The binder covers a stretch of bacterial UDP-glucose 4-epimerase centered on a helix with exposed leucines, a valine and a histidine. Around that helix lie a short strand, several loops and a second helix bearing a tryptophan. The binder is a 67-residue minibinder with two helices and an extended segment at each end.

Target sequence: MGMPNNLLPFVAQVAVGRREFLNIWGNDYDTPDGTGVRDYIHVSDLALGHLKALERLENYAECVSINLGTGVGYSVLDMVWAFEKASGKNVPFKIAERRPGDIASCYADPGQALVLLGWRAERNLETMCQDAWRWQSANPHGYDAAA

Starting binder: LKNQVQLPYKKPENNSEVYKKLKELLEKYEKALKTGDYEERRKAKEAIIDFIKKHGLLPEDSEVYGQ

Backbone model:
């Protein structure tokens, strides 16, 4: 059993029936729908941001704090609903208690990335979900290990 | 913005080699997106994330990065 490092692999596994349901760890946070909010970013955009940093930050002598995010916060339910729309599948879920240490909202302000690197994320939630669904539907018995 | 994920960036000593390798990993990921092989995609994504963390470019406990 491997625990996915991010939400979309879990959601996709539920959608195809390899997992019974998605656990949503809390729905009483001070967020629009009560579930946690994060700045999910497509790994391609993340890699491109780092490529730009390697290229453009040559003139900086020290560590520079740069947010490589979309600037948009999405809740867990936003992710579920976007995936249901992209896949046409239901993603059953259960609300569980908050995990210790989780915060209500954590997302990036990418203003410095745009100014210093000329970079912005170009792939949105729909693209992330479409890519995840294309993978899962083409490989319903994929090797991402049933939990 | 209420909370902000900041990526402290320190330019690696072997910058051009790091650039070339990361670009290669991204190209492998993009190819895997097109082939539909889920295990190849998973490996390629993990390779990108691991490489970025190895060079100190991402917090190790980041769960919100790299979808």
């Amino acid at each position: 059993m491997g625990m996915p490092n991010n939400l979309l692999p879990f959601v996709a596994q539920v959608a195809v029936g390899r997992r019974e349901f998605l656990n949503i760890w809390g729905n009483d946070y001070d967020t629009p729908d009560g579930t946690g909010v994060r700045d999910y970013i497509h790994v391609s955009d993340l890699a491109l941001g780092h490529l730009k940093a390697l290229e453009r930050l040559e003139n900086y002598a020290e560590c520079v704090s740069i947010n490589l995010g979309t600037g948009v916060g999405y809740s867990v339910l936003d992710m579920v609903w976007a995936f249901e729309k992209a896949s046409g599948k239901n993603v059953p879920f259960k609300i569980a208690e908050r995990r210790p240490g989780d915060i209500a909202s954590c997302y990036a302000d990418p203003g410095q990335a745009l100014v210093l690197l000329g970079w912005r994320a170009e792939r949105n939630l729909e693209t992330m979900c479409q890519d995840a669904w294309r993978w899962q539907s083409a490989n319903p018995h994929g090797y991402d290990a049933a939990a | 913005l209420k909370n902000q994920v900041q990526l402290p960036y320190k330019k690696p000593e072997n910058n051009s080699e790091v650039y070339k390798k990361l670009k290669e990993l991204l190209e492998k990921y993009e190819k895997a997106l097109k082939t539909g092989d889920y295990e190849e995609r998973r490996k390629a994504k993990e390779a990108i994330i691991d490489f970025i963390k190895k060079h100190g470019l991402l917090p190790e406990d980041s769960e919100v990065y790299g979808q």

Every structure and binding effect here is predicted by computer, not measured in a lab. Each variant is made from the best design so far, and substitutions are always in the binder.

We begin with L to V at position 26, E to T at 30, K to M at 45 and L to I at 58. L26 rests on target S44, A47 and L48, E30 and K45 hydrogen-bond to target S44 and N6 respectively, and L58 grazes target L46 and H50. The substitutions severely compromise predicted affinity. No reliable pose emerges, so contacts cannot explain the loss, though valine may be too short to replace L26.

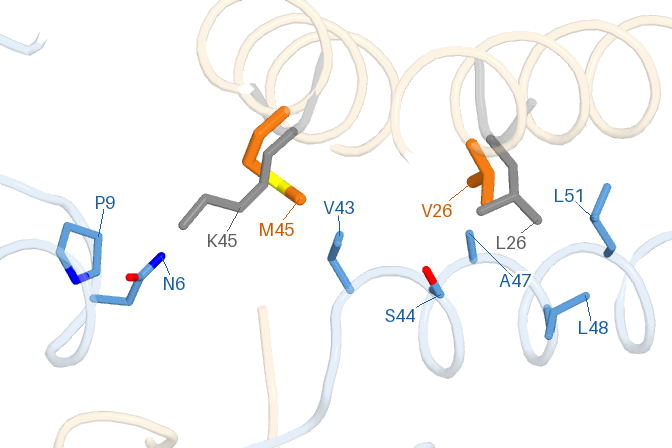
L to V at 26 and K to M at 45, laid onto the earlier pose near target N6, V43, A47 and L48, with old side chains gray, new ones orange and target residues blue. Here and below, any dashes link polar atoms that lie close in one sampled model; the text follows the consensus of the predictions, so the two can differ.

The binder is next altered by Q to L at position 4, which lies against target N67, and G to K at 36, which skims target W135, A138 and N139. Its modelled grip loosens. L4 still meets target N67, while K36 reaches target A138 and bonds to N139 through its backbone. Binder Q67 loses a hydrogen bond to the backbone of target L8, so losses elsewhere may outweigh the local gains.

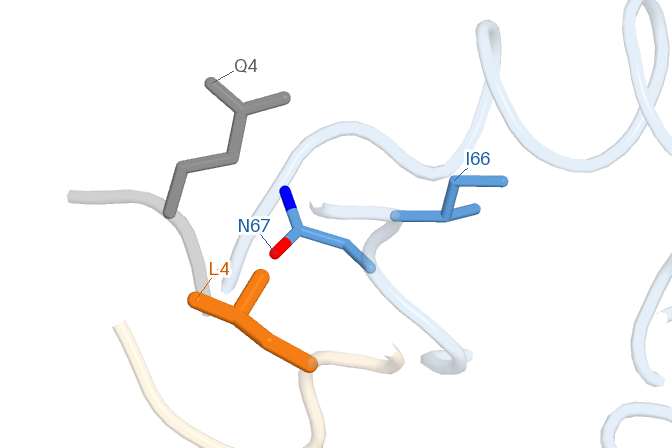
Q to L at 4 beside target I66 and N67, with the old binder laid onto the new pose.

L to F at position 22 comes paired with K to P at 45. L22 sits on target H50 and L51, while K45 touches target V43 and bonds to N6. When both enter the best design so far, predicted binding declines sharply. F22 spreads onto target A47 and L54, but P45 loses the bond. Proline may distort the binder's second helix, or the larger ring may crowd the interface.

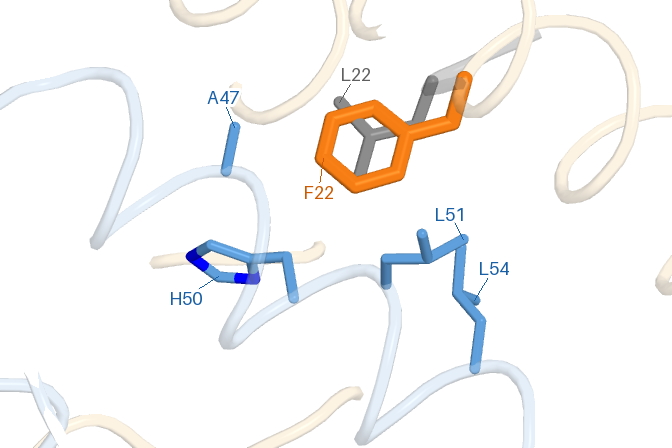
L to F at 22 among target A47, H50, L51 and L54.

Binder Y29 and I48 both lean on target V43, and Y29 also meets target H42. With Y to I at position 29 and I to H at 48, the computed complex is far weaker. There is no dependable pose to inspect, but removing a broad ring and adding a polar one could spoil the nonpolar cover over that valine.

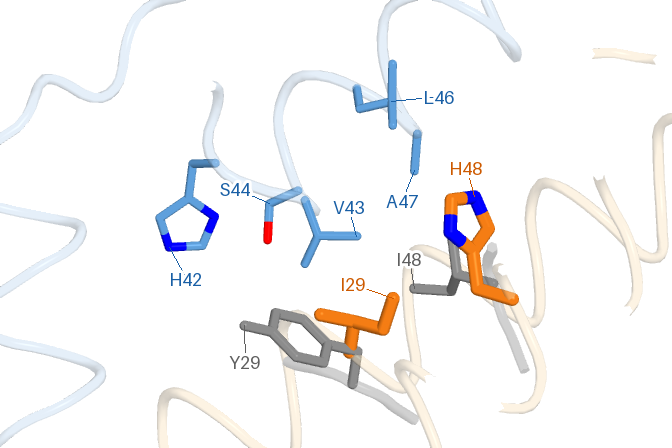
Y to I at 29 and I to H at 48, laid onto the earlier pose near target H42, V43 and L46.

Binder Y9 only brushes target E62 and C63, and I52 rests on target H50. Y to W at position 9 with I to L at 52 favors binding in the model. L52 now reaches target L46 as well as H50, while W9 just grazes target C63 in this pose. Leucine's shape may fit the helix better, though neither substitution is tested alone. Both are carried forward.

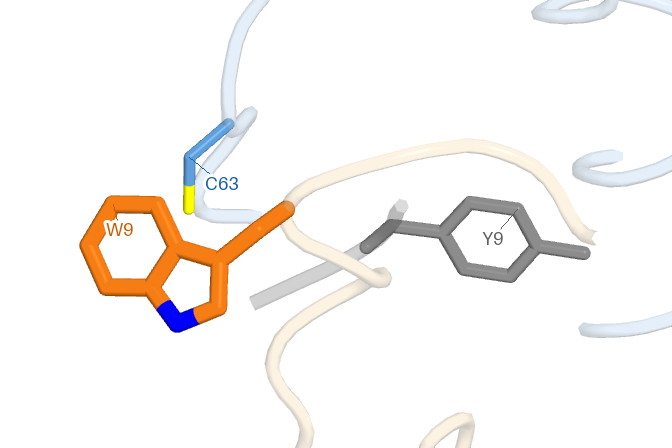
Y to W at 9 near target C63, with the old binder laid onto the new pose.

Now take Y to R at position 19 and K to P at 23. Both old residues touch target L51, and Y19 also covers target L54 and E55. The thing to know about this pair is that it greatly weakens the predicted interaction. R19 forms a salt bridge with target E58 and a hydrogen bond to the backbone of L54, but leaves L51. That lost packing, or a proline within the first helix, probably costs more than the polar contacts repay.

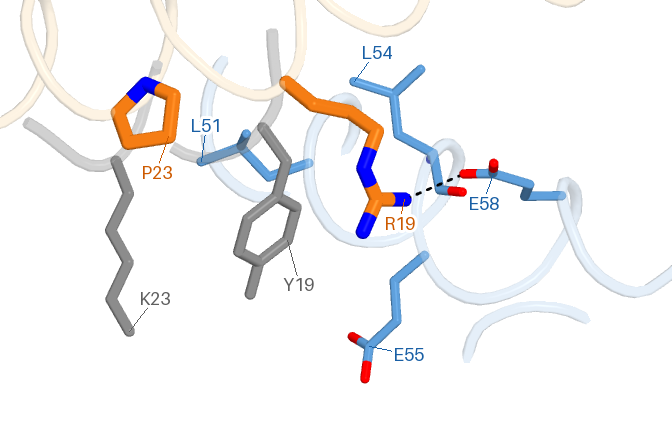
Y to R at 19 and K to P at 23 beside target L51, L54, E55 and E58.

V to T at position 5 and K to R at 45 change residues that lie on target L68 and V43, respectively. The substitutions boost predicted affinity, and both are kept. Each new side chain has the same partner as before, and binder Q67 regains a contact with target M128. Threonine keeps valine's branched shape and arginine keeps lysine's charge, but the contacts do not clearly explain the gain.

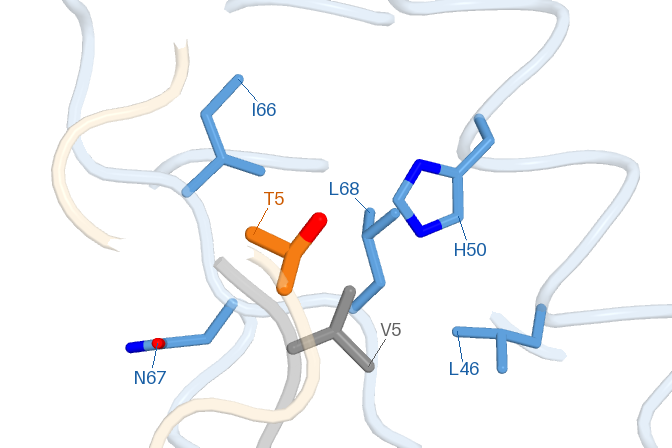
V to T at 5 among target L46, H50, I66, N67 and L68.

The binder is then altered by N to K at position 15, L to Y at 33, R to Q at 45 and I to M at 49. N15 bonds to the backbone of target L54, L33 sits on target W135, and R45 and, faintly, I49 touch target V43. The predicted grip loosens. K15 and Q45 keep their partners, M49 finds target L46, and Y33 trades target W135 for a hydrogen bond to D131. Binder W9 also loses packing on target L54 and a backbone bond to V64. Losing those holds may explain the decline.

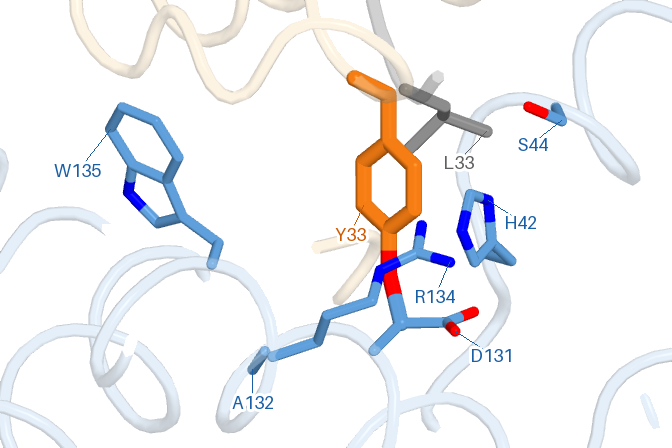
L to Y at 33 near target D131, R134 and W135.

Next come P to E at position 12 and Y to E at 65. P12 touches target L54, while Y65 lies across target M3, P4, N5, R38 and Y40 and pairs its backbone with I41. With these in the best design so far, computed binding declines. The pose shifts, E12 has no steady partner, and E65 merely skims target N6, F10 and R99. Charged glutamates seem poor replacements for rings that supply packing.

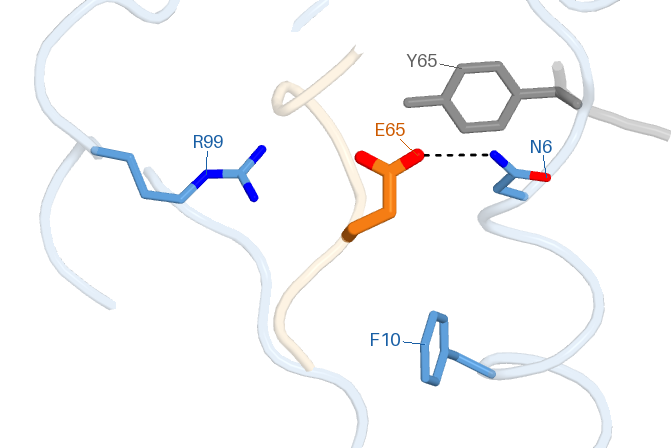
Y to E at 65 near target N6, F10 and R99, with the old binder laid onto the new pose.

Another variant changes the same tyrosine, with Y to L at position 65, and adds P to K at 8, where proline rests on target C63. The predicted complex is about as tight as before, and neither is adopted here. K8 grazes target V64 and S65. L65 meets target N6, R38 and Y40 and keeps the backbone bond to I41, which suggests that a nonpolar side chain can serve here without a ring.

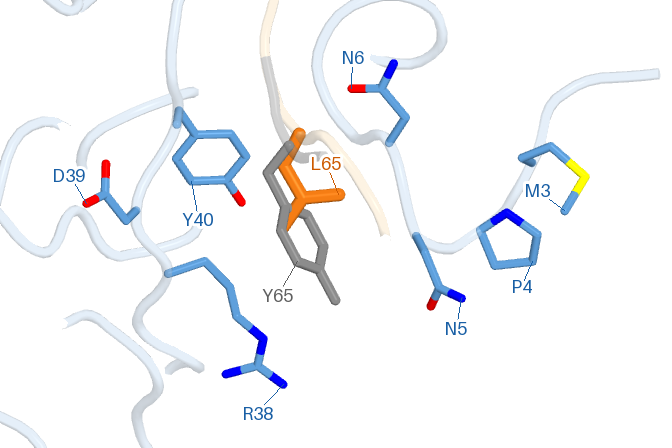
Y to L at 65 beside target N5, N6, R38 and Y40.

Consider K to D at position 11, N to G at 15, L to I at 26 and L to E at 57. K11 touches target E58, N15 bonds to target L54, L26 sits on target S44, A47 and L48, and binder L57 brushes target H50 and L54. This set strongly disfavors modelled binding. The pose moves, D11, G15 and E57 have no steady contacts, and I26 slides from target S44 toward L51. Giving up several holds along one helix is the likely trouble.

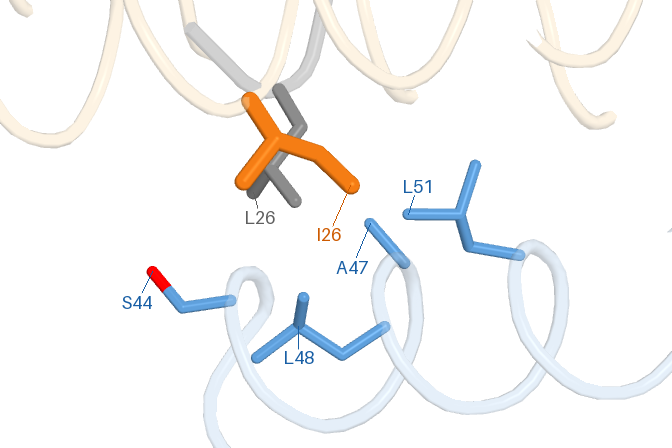
L to I at 26 among target S44, A47, L48 and L51.

L to V at position 57 and E to L at 63 replace residues with only glancing contacts, the former with target H50 and L54, the latter with target M3. The pair greatly weakens the predicted interaction. V57 settles on target H50 and L63 reaches target C106, but binder V64 leaves target L46 and binder Q67 loses its backbone bond to target V43. The new packing may pull the binder's tail out of place.

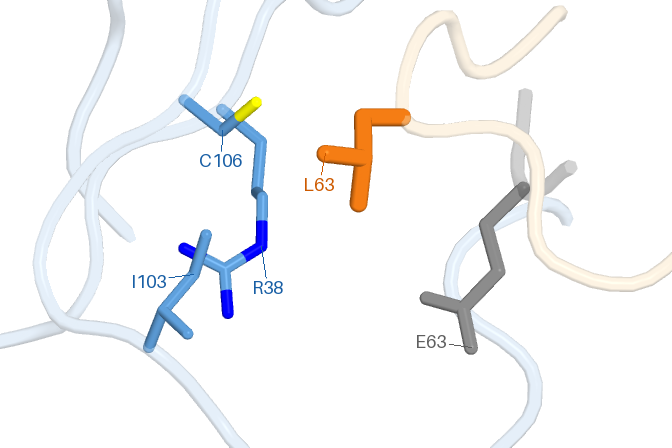
E to L at 63 near target R38, I103 and C106, with the old binder laid onto the new pose.

L to R at position 57 and L to Y at 58 change neighboring leucines that lightly touch target H50. These substitutions badly compromise expected affinity. R57 lies on target H50 and bonds to it through its backbone, and Y58 meets target L46. Yet binder Q67 again loses its backbone bond to target V43, hinting that these larger residues disturb the tail beyond them.

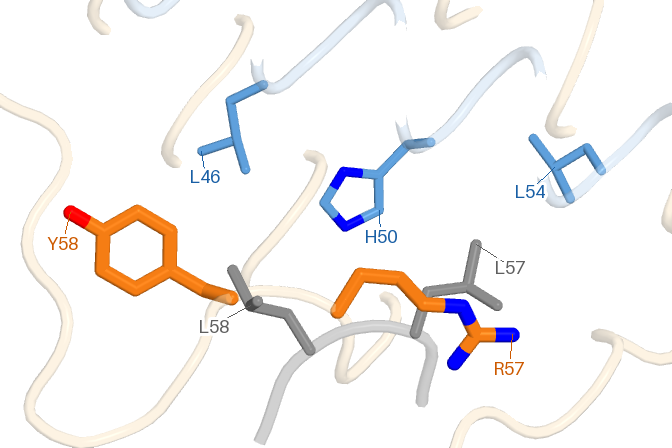
L to R at 57 and L to Y at 58 beside target L46, H50 and L54.

The binder is altered by L to E at position 22, which covers target H50 and L51, and R to G at 41, which lies along target W135. Its computed grip becomes far looser. E22 keeps only target L51, and G41 hardly reaches the tryptophan. A charge against leucine is probably costly, and glycine both removes packing and tends to destabilize a helix.

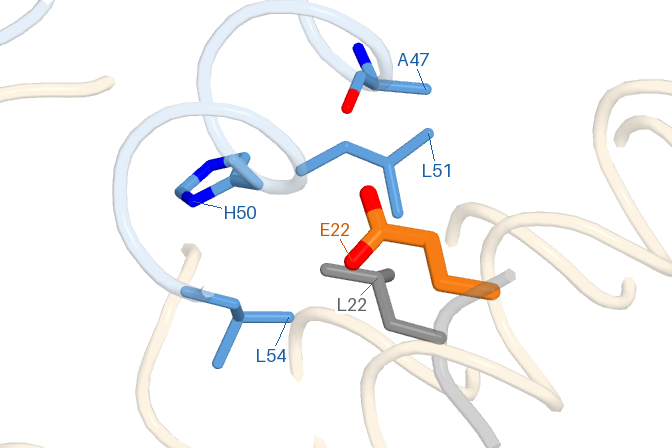
L to E at 22 among target A47, H50, L51 and L54.

The next variant combines K to F at position 2, Y to M at 29, E to V at 30 and Q to E at 67. K2 skims target N67 and C106, Y29 covers target H42 and V43, E30 bonds to target S44 and R123, and Q67 sits among target L8, H42 and M128. When these enter the best design so far, predicted binding falls steeply. With no trustworthy pose the cause stays open, though losing the ring at 29 and placing a charge at 67 are both plausible.

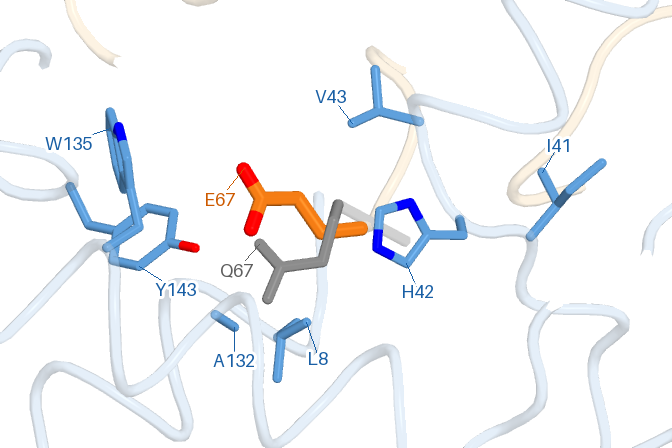
Q to E at 67, laid onto the earlier pose near target L8, H42, V43 and W135.

Now come Q to L at position 6, P to K at 8, Y to L at 65 and Q to F at 67. Q6 grazes target I66, P8 touches target C63, Y65 covers the patch around target R38 and Y40, and Q67 meets target L8, H42 and M128. The predicted complex is tighter, and all four are carried forward.

F67 keeps the glutamine's packing partners, adds target D131, A132 and W135, and pairs its backbone with target I41 and V43. L6 lies on target S65 and I66, L65 holds its patch, and K8 makes little contact. Since the substitutions at 8 and 65 were neutral together earlier, the gain probably comes from 6 or 67, where the ring appears to fill a largely nonpolar pocket.

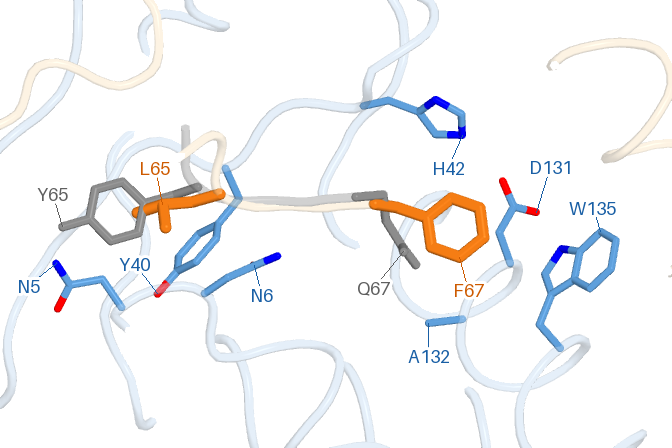
Q to F at 67 and Y to L at 65 among target N6, Y40, H42, A132 and W135.

L to Q at position 6 restores the original residue beside target S65 and I66, while L to F at 57 changes a residue resting on target H50. Together they have a roughly neutral influence on predicted binding and are not kept. Q6 retains only target S65, and F57 stays on target H50. Unless the two effects cancel, leucine at 6 matters little, which points toward F67 as the source of the previous gain.

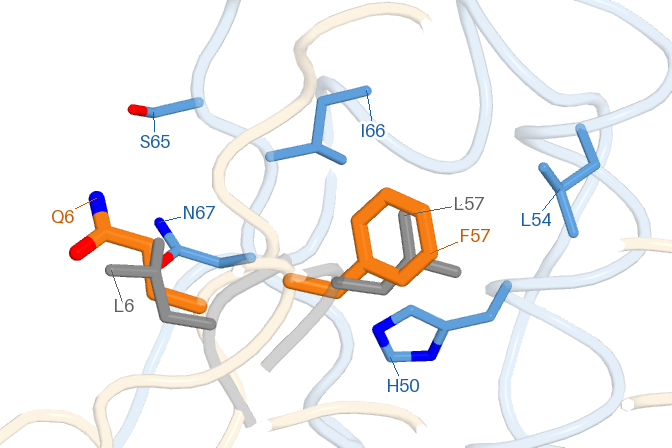
L to Q at 6 and L to F at 57 near target H50, S65 and I66.

Binder E30 has a hydrogen bond to target S44 and a salt bridge to R123, and binder E39 touches target Y143. The thing to know about E to M at position 30 with E to H at 39 is that it leaves the modelled interaction about the same, so the design stays as it is. H39 keeps its contact, while M30 only brushes its former partners. Those polar bonds apparently add little, perhaps because water competes for them.

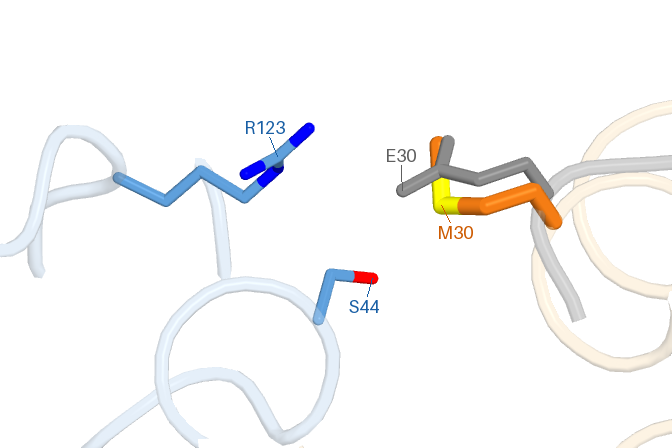
E to M at 30 beside target S44 and R123.

E to D at position 39 shortens the side chain on target Y143, and F to Y at 67 adds a hydroxyl to the ring lodged among target L8, H42, M128 and W135. The substitutions spare predicted affinity without earning a place. Y67 keeps all the phenylalanine's contacts, while D39 has no steady partner. The pocket seems to accept either ring, and the contact at 39 looks dispensable.

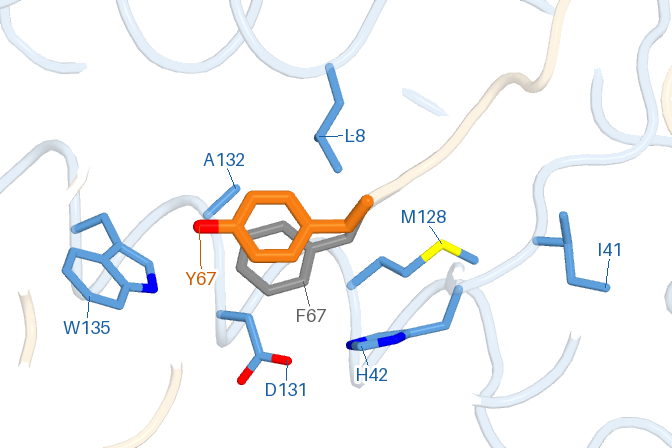
F to Y at 67 among target L8, H42, M128, D131, A132 and W135.

The best design overall carries V to T at position 5, Q to L at 6, P to K at 8, Y to W at 9, K to R at 45, I to L at 52, Y to L at 65 and Q to F at 67. It is predicted to bind far better than the starting design, with a confidently modelled interface.

Final binder: LKNQTLLKWKKPENNSEVYKKLKELLEKYEKALKTGDYEERRKAREAIIDFLKKHGLLPEDSEVLGF

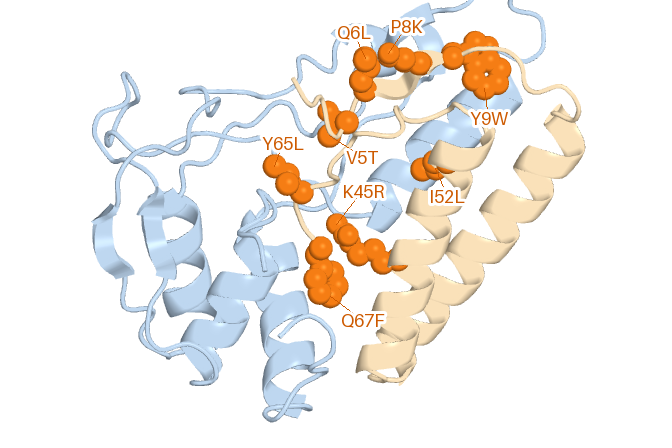
The whole final complex, with the target pale blue, the binder pale orange and side chains that differ from the start as orange spheres.

The predictions favor a binder that covers the target's central helix with nonpolar side chains and secures an extended segment on either side. In the middle, binder Y19, L22, L26, Y29, I48 and L52 cover the target from H42 to L54, while binder L33, Y38 and R41 gather on target W135. At one end, binder T5, L7 and W9 pair their backbones with target L68, I66 and V64, and the large ring of W9 rests on target A53, L54 and L57. At the other, the tail pairs with the backbone of target I41 and V43, and the models favor leucine or tyrosine at binder position 65 and phenylalanine or tyrosine at 67.

Binder positions 6, 8, 30 and 39 appear more forgiving. The variants predicted to fare worse put proline or glycine in the helices, glutamate at 22, 65 or 67, or valine or a charged residue at 57, or they replace L26 or Y29. Because those substitutions all come with others, each is a caution rather than a proven cause. Across them, the predictions favor preserving the nonpolar cover and backbone pairing over adding a new contact at their expense.